# Antibody substitutions against an XRE family transcriptional regulator

The target was an XRE family transcriptional regulator from Bacillota, possibly a single domain of it.

Target sequence: MSSTNYDTAKIKLERARQGKSIVQLAEEANLSPKTVIRIEHNKVIPRPQTVGKIAAALGKDIEEFIILETD

Starting antibody Fv, numbered sequentially along each chain: VH: QVELVQSGAEVKKPGESLKISCKGSGYTFTNHSIGWVRQAPGKGLEWMGIIKPSRGTTRYSPSFQGQVTISADKSISTAYLQWSSLKASDTAMYYCARGAEGSFVTYYDYWGQGTLVTVSS VL: DIALTQPASVSGSPGQSITISCTGTSSDIGNYDFVSWYQQHPGKAPKLMIYEVDQRPSGVSNRFSGSKSGNTASLTISGLQAEDEADYYCSSVRIRERITVFGGGTKLTVL

The predicted pose of the binder on its target:
Amino acid sequence: MSSTNYDTAKIKLERARQGKSIVQLAEEANLSPKTVIRIEHNKVIPRPQTVGKIAAALGKDIEEFIILETD
Amino acid sequence: QVELVQSGAEVKKPGESLKISCKGSGYTFTNHSIGWVRQAPGKGLEWMGIIKPSRGTTRYSPSFQGQVTISADKSISTAYLQWSSLKASDTAMYYCARGAEGSFVTYYDYWGQGTLVTVSS
Amino acid sequence: DIALTQPASVSGSPGQSITISCTGTSSDIGNYDFVSWYQQHPGKAPKLMIYEVDQRPSGVSNRFSGSKSGNTASLTISGLQAEDEADYYCSSVRIRERITVFGGGTKLTVL
Repeated sequence: MSSTNYDTAKIKLERARQGKSIVQLAEEANLSPKTVIRIEHNKVIPRPQTVGKIAAALGKDIEEFIILETD
Repeated sequence: QVELVQSGAEVKKPGESLKISCKGSGYTFTNHSIGWVRQAPGKGLEWMGIIKPSRGTTRYSPSFQGQVTISADKSISTAYLQWSSLKASDTAMYYCARGAEGSFVTYYDYWGQGTLVTVSS
Repeated sequence: DIALTQPASVSGSPGQSITISCTGTSSDIGNYDFVSWYQQHPGKAPKLMIYEVDQRPSGVSNRFSGSKSGNTASLTISGLQAEDEADYYCSSVRIRERITVFGGGTKLTVL
């Protein structure tokens, strides 16, 4: 029932652009590798804090990955 | 055990400067932001701003931009809130609070005990 | 400016359930999951009760729950107890400005 949308394809692409494995990203973000896999494959709607930790590990601000509404 | 300990109460006159502190312990200081929140006597909570100690980056509420300075010294796990010239309207309780881990903070999980600042002639 | 609207006060009797509302804009509440709730007893620092709309931190009683519908977030306290008497604040983030906003606060009285 989450109302927040994330660009998970962009998360995956940025991880790949930086040459990081899923395990490396998970370690740097203090997350399990399973969590990162599920997010990249759209198997779970991630929490804001979870995406914030991924963004920090990628050296990015969260708004790179949040799909902002146009209201 | 996560703890934020703030400096003691201050009694000041208008025009004086002041720098109050918030020391974090029991966690990796640079993994979390520190926010500052004001509460005037009998009033609600007002968010003033936040600092990411790892990079020293800050963001202020529009109401407080240019009115205070937020800083940190990560070598001693301490954040600061500073005024160059206090006004009577600055009389309030000031809290520091630890933001959630990550680059985006939507909540504050641990709070300092507060620093009462009284500014009067 | 108060960005989020809360009732000034609510009351209930021991054992009852009560709900505190927090109404904002779609940008502050409806479109995103950034709402948190804080309890503040007189003379004490605020304590986080709910984060990300409906998540309860470790150590917070399961009598406290959160939800939202449209632009209104709600804190529900079941099995009301005397110790629940306090001020309650909702909070959210304005993502485009990257600032935190608080509601005006609600005084809960347990009768």

All structures and binding effects described here were computed, and none was measured.

## Light N to R at position 31, Q to L at 55, R to D at 96

Light N31 contacted target S3 and E69, light Q55 hydrogen-bonded to target R47, and light R96 touched target L68 and E69. Predicted affinity was about the same, so the starting design remained the reference. Light R31 bonded to target T4, N5 and I67, light L55 kept only packing, and light D96 made no lasting contact. Gains and losses may have cancelled.

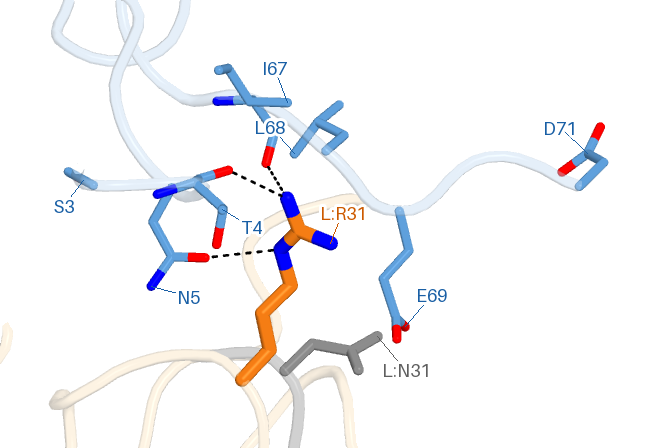
Light N to R at position 31 (old side chain gray, new orange) near target T4, N5, I67 and E69 (blue). In every panel, a dashed line is a polar contact in that particular model; the discussion ignores those that don't recur across predictions.

## Light N to E at position 31

Light N31 lay against target E69, its backbone bonded to target S3. The modelled interface deteriorated. The mutant could not be placed reliably, but repulsion between the new glutamate and target E69 was plausible.

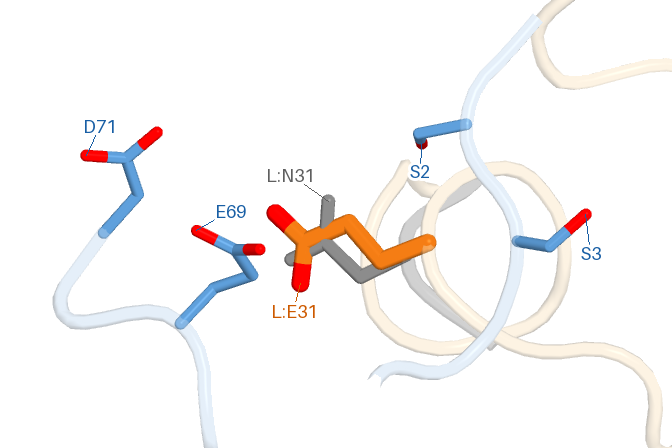
Light N to E at position 31, with target S3, E69 and D71.

## Heavy G to E at position 99

Heavy G99, in CDR-H3, had no persistent target contact. Predicted affinity was higher, and this mutant became the reference. The glutamate made no steady contact either, although light Y32 gained packing against target I66, and light F34 against target I62 and I66. The effect was probably indirect, perhaps through loop shape.

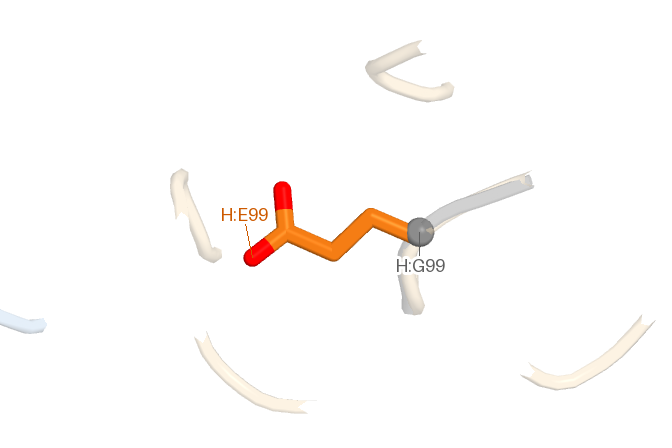
Heavy G to E at position 99, with the old binder overlaid on the new pose and no target residue close enough to draw.

## Heavy E to H at position 101; light T to L at 100

Neither original residue touched the target consistently in the reference. Predicted affinity was essentially unchanged, and neither substitution was kept. Heavy H101 reached target Q49, to no evident benefit, while light L100 stayed unengaged.

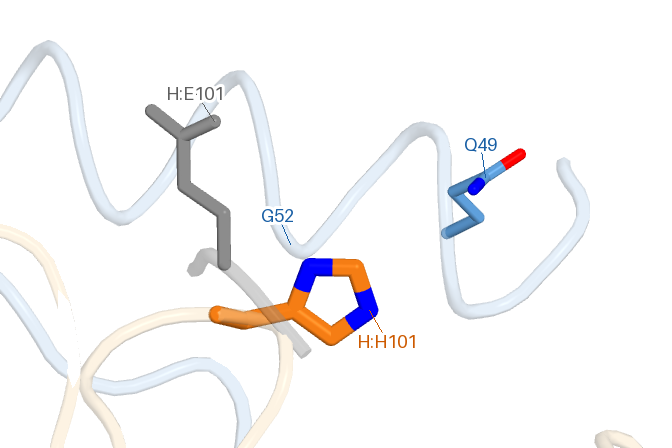
Heavy E to H at position 101, with target Q49 and G52.

## Light Q to K at position 55

Light Q55, in CDR-L2, rested against target R47 and hydrogen-bonded to it. Predicted affinity was far lower, with no dependable pose. Lysine cannot accept a hydrogen bond from arginine, and its positive charge may have been poorly accommodated in this setting.

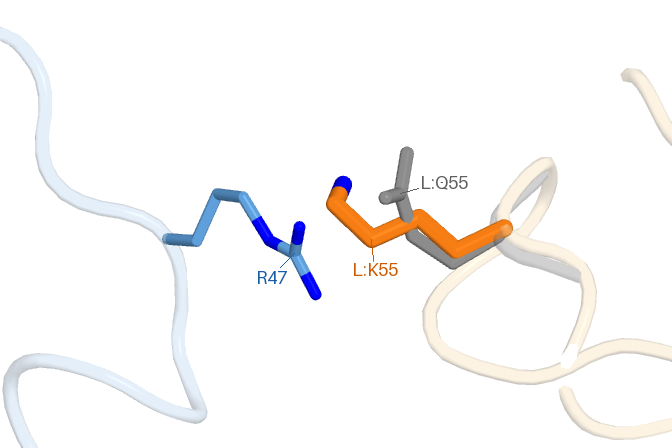
Light Q to K at position 55, overlaid on the reference pose beside target R47.

## Heavy F to L at position 104; light Y to F at 32, F to R at 34

Heavy F104 touched target D61, light Y32 contacted target I66 and E69, and light F34 covered target T4, P48, I62 and I66. The modelled interface deteriorated sharply, leaving the binding mode uncertain. Arginine on a largely hydrophobic patch was a likely cause, though it was not tested alone.

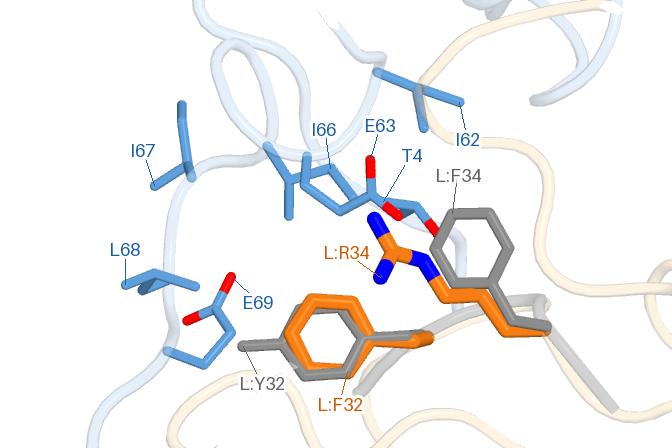
Light F to R at position 34 and Y to F at 32, overlaid on the reference pose near target I62, I66 and E69.

## Light Y to N at position 32, R to S at 96

Light Y32 packed against target I66 and E69, bonding to the latter's backbone, and light R96 leaned on target L68. This mutant had much lower predicted affinity and no trustworthy placement. Both replacements were smaller and polar, and presumably covered the target's hydrophobic strand poorly.

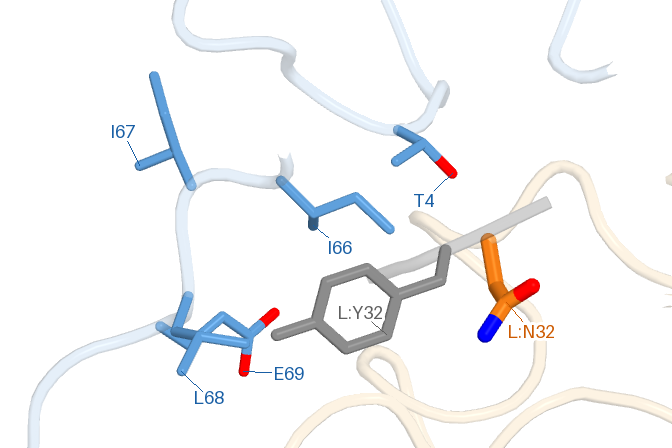
Light Y to N at position 32, with target I66, L68 and E69.

## Light D to Q at position 33, F to Q at 34, E to Y at 52

Light D33 hydrogen-bonded to target T4, light F34 occupied the hydrophobic patch, and light E52 formed a salt bridge with target R47. The modelled interface deteriorated severely. No reliable complex emerged, and with hydrogen bonding, packing and charge altered together, the cause could not be assigned.

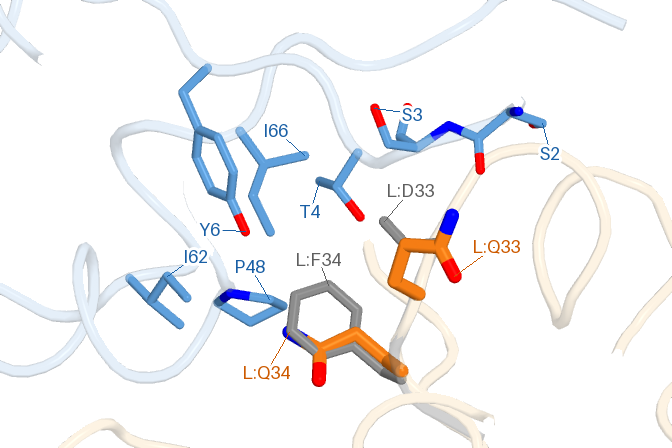
Light D to Q at position 33 and F to Q at 34, overlaid on the reference pose near target T4, P48 and I66.

## Light E to N at position 52, Q to M at 55

Both original residues made polar contacts with target R47, and light E52 also engaged target P48 and Q49. The modelled interface improved, making this the new reference. Light N52 only grazed the target, light M55 settled against target Q49, and heavy E101 picked up target A56. New packing may have outweighed the lost salt bridge, but the contacts gave no clear explanation.

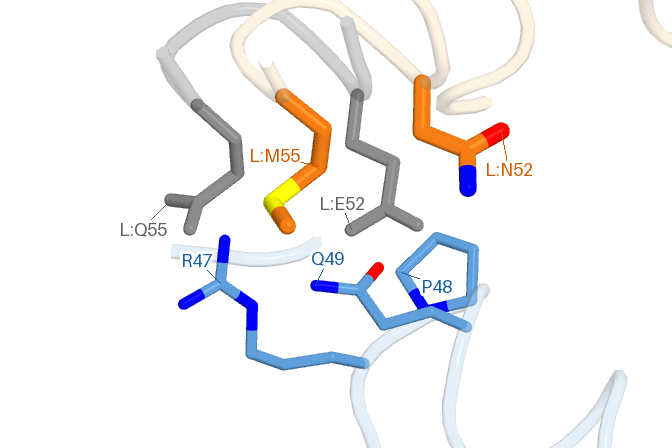
Light E to N at position 52 and Q to M at 55, with target R47, P48 and Q49.

## Heavy Y to W at position 107; light M to R at 55, R to K at 98

Heavy Y107 had no stable contact in the reference, while light M55 touched target Q49 and light R98 touched target E63. Predicted affinity was far lower. The pose was unresolved, so added bulk, added charge near target R47 and the shorter lysine all remained possible causes.

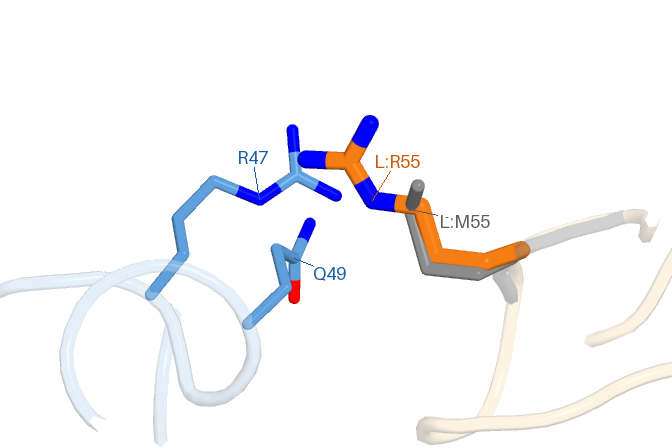
Light M to R at position 55, overlaid on the reference pose near target R47 and Q49.

## Heavy S to N at position 103

Heavy S103 only brushed target D61, I62 and E63. With asparagine, the modelled interface deteriorated greatly. Heavy N103 bonded to the backbone of target I62, but heavy G102 and F104 lost their backbone hydrogen bonds to target I62 and E63. The larger side chain probably displaced the loop.

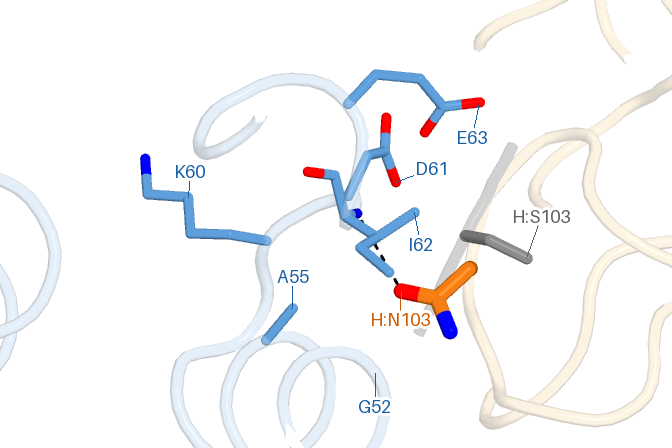
Heavy S to N at position 103, with target D61, I62 and E63.

## Heavy H to N at position 32, Y to W at 107; light N to E at 52

Neither heavy residue held a target contact, and light N52 skimmed target P48 and Q49. Predicted affinity was lower. Light E52 restored the salt bridge to target R47, and heavy W107 met target P48 and Q49, but heavy G102 lost its backbone bond to target I62. Disturbing CDR-H3 may have cost more than these contacts returned.

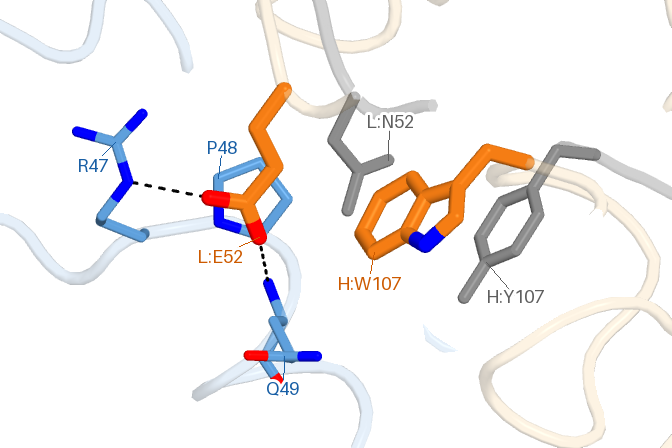
Light N to E at position 52 and heavy Y to W at 107, with target R47, P48 and Q49.

## Light M to R at position 55

Light M55 rested on target Q49. The substitution gave much lower predicted affinity and no credible pose. With neutral asparagine at light 52, the arginine may have lacked an acidic neighbor to offset repulsion from target R47.

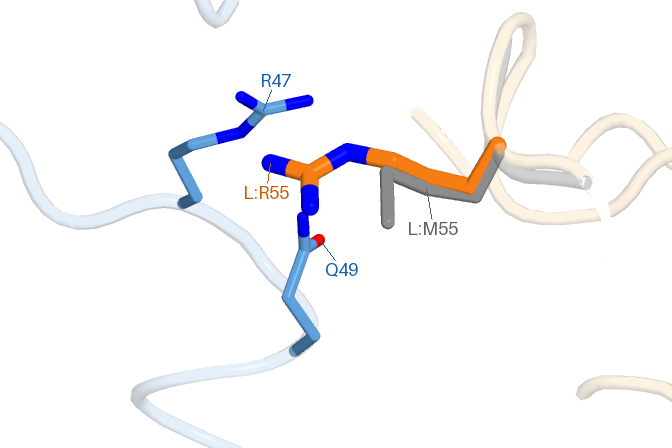
Light M to R at position 55, superimposed on the reference pose beside target R47 and Q49.

## Heavy T to I at position 57, E to P at 101; light N to E at 52

Heavy T57 had no regular target partner, heavy E101 touched target A56, and light N52 lightly met target P48 and Q49. The modelled interface deteriorated. The salt bridge to target R47 returned, but heavy P101 was disengaged, and heavy F104 and V105 lost backbone bonds to target E63. Proline may have constrained the loop, although its effect was not isolated.

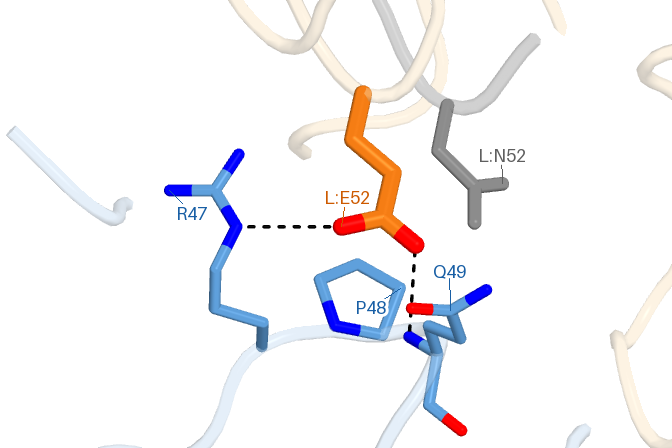
Light N to E at position 52, with target R47, P48 and Q49.

## Heavy T to G at position 106; light N to E at 52, M to R at 55

Heavy T106 scarcely reached target I62 and E63, light N52 grazed target P48 and Q49, and light M55 lay on target Q49. Predicted affinity was higher, and the mutant became the reference. Light R55 packed against target R47 despite their like charges, perhaps helped by light E52, which again formed its salt bridge. Heavy R59 gained salt bridges to target D61 and E63. Glycine made no steady contact but may have let CDR-H3 resettle; no single substitution could be credited.

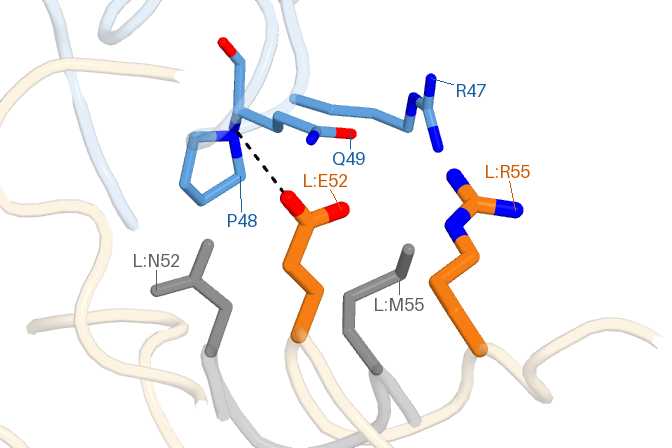
Light N to E at position 52 and M to R at 55, with target R47, P48 and Q49.

## Heavy S to H at position 103; light N to S at 31

Heavy S103 hydrogen-bonded to target G52, K60, D61 and I62 and touched target A56, while light N31 lay against target E69. The modelled interface deteriorated sharply. Heavy H103 retained only target A56 and K60, although light S31 added a bond to target E69. Like asparagine, histidine was probably too large here.

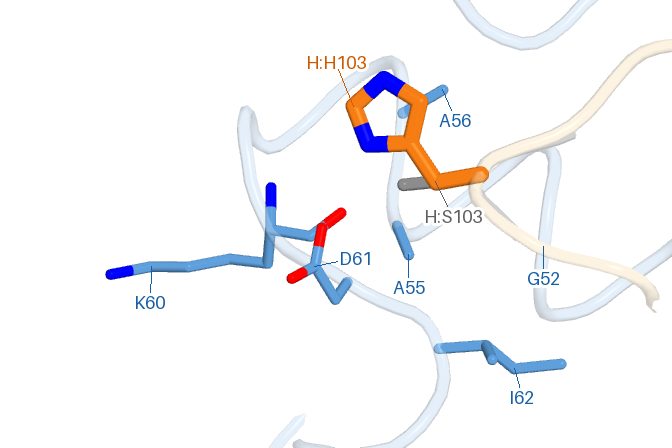
Heavy S to H at position 103, with target G52, A56, K60 and I62.

## Heavy E to P at position 101, G to T at 106; light R to E at 55

Heavy E101 bonded through its backbone to target Q49 and touched target K53, heavy G106 had no lasting contact, and light R55 lay against target R47. Predicted affinity was far lower. Light E55 formed a salt bridge with target R47, but heavy R59 lost its salt bridges and heavy S103 its backbone bond to target G52. Proline, which lacks a backbone NH, or the restored threonine may have shifted CDR-H3.

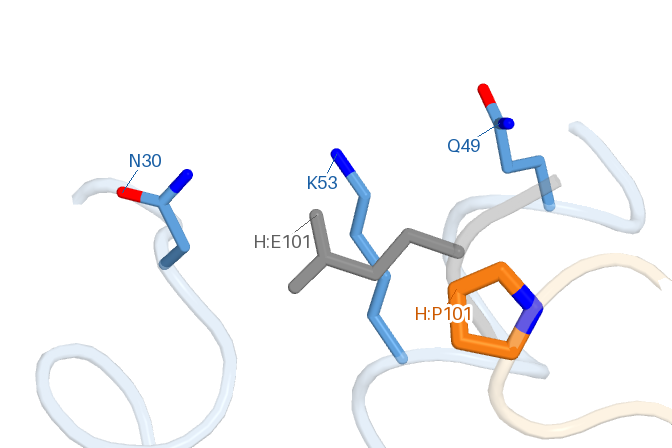
Heavy E to P at position 101, with target N30, Q49 and K53.

## The final design

The best design carried heavy G to E at position 99, heavy T to G at 106 and light Q to R at 55, with light E52 restored. Its predicted affinity was far higher than the starting design's, and its interface was modelled with confidence.

Final sequence: VH: QVELVQSGAEVKKPGESLKISCKGSGYTFTNHSIGWVRQAPGKGLEWMGIIKPSRGTTRYSPSFQGQVTISADKSISTAYLQWSSLKASDTAMYYCAREAEGSFVGYYDYWGQGTLVTVSS VL: DIALTQPASVSGSPGQSITISCTGTSSDIGNYDFVSWYQQHPGKAPKLMIYEVDRRPSGVSNRFSGSKSGNTASLTISGLQAEDEADYYCSSVRIRERITVFGGGTKLTVL

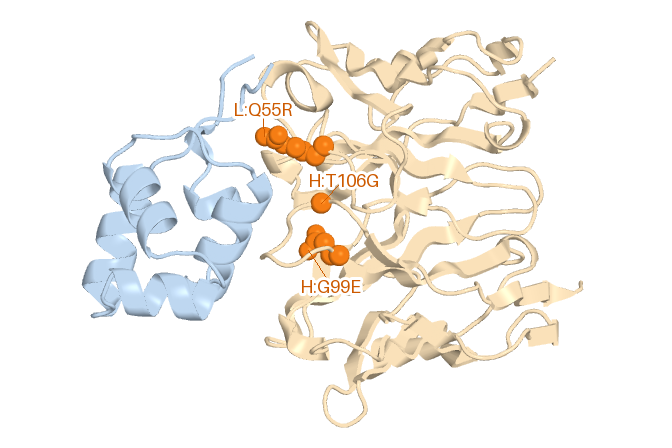
The final complex, with the target pale blue, the binder pale orange and side chains that differ from the start as orange spheres.

## What the predictions favored

On the heavy chain, the predictions favored a small serine at 103, fitted close to target G52, A56 and I62, and arginine at 59 facing target D61 and E63. Glutamate at 99, and possibly glycine at 106, appeared to help indirectly.

On the light chain, they favored keeping aromatic Y32 and F34 over target P48, I62 and I66, with light I95 and R96 covering target L68 and light D33 hydrogen-bonding to the target's N-terminus. Support for these came from contacts and combined substitutions only. Light 52 and 55 were best chosen together: asparagine with methionine, or glutamate with arginine alongside heavy G106.

The predictions disfavored larger residues at heavy 103, glutamate at light 31 and a positive charge introduced alone at light 55. Combinations containing heavy P101, heavy W107 or polar replacements for the light-chain aromatics also fared poorly, and a new salt bridge was no guarantee of higher predicted affinity.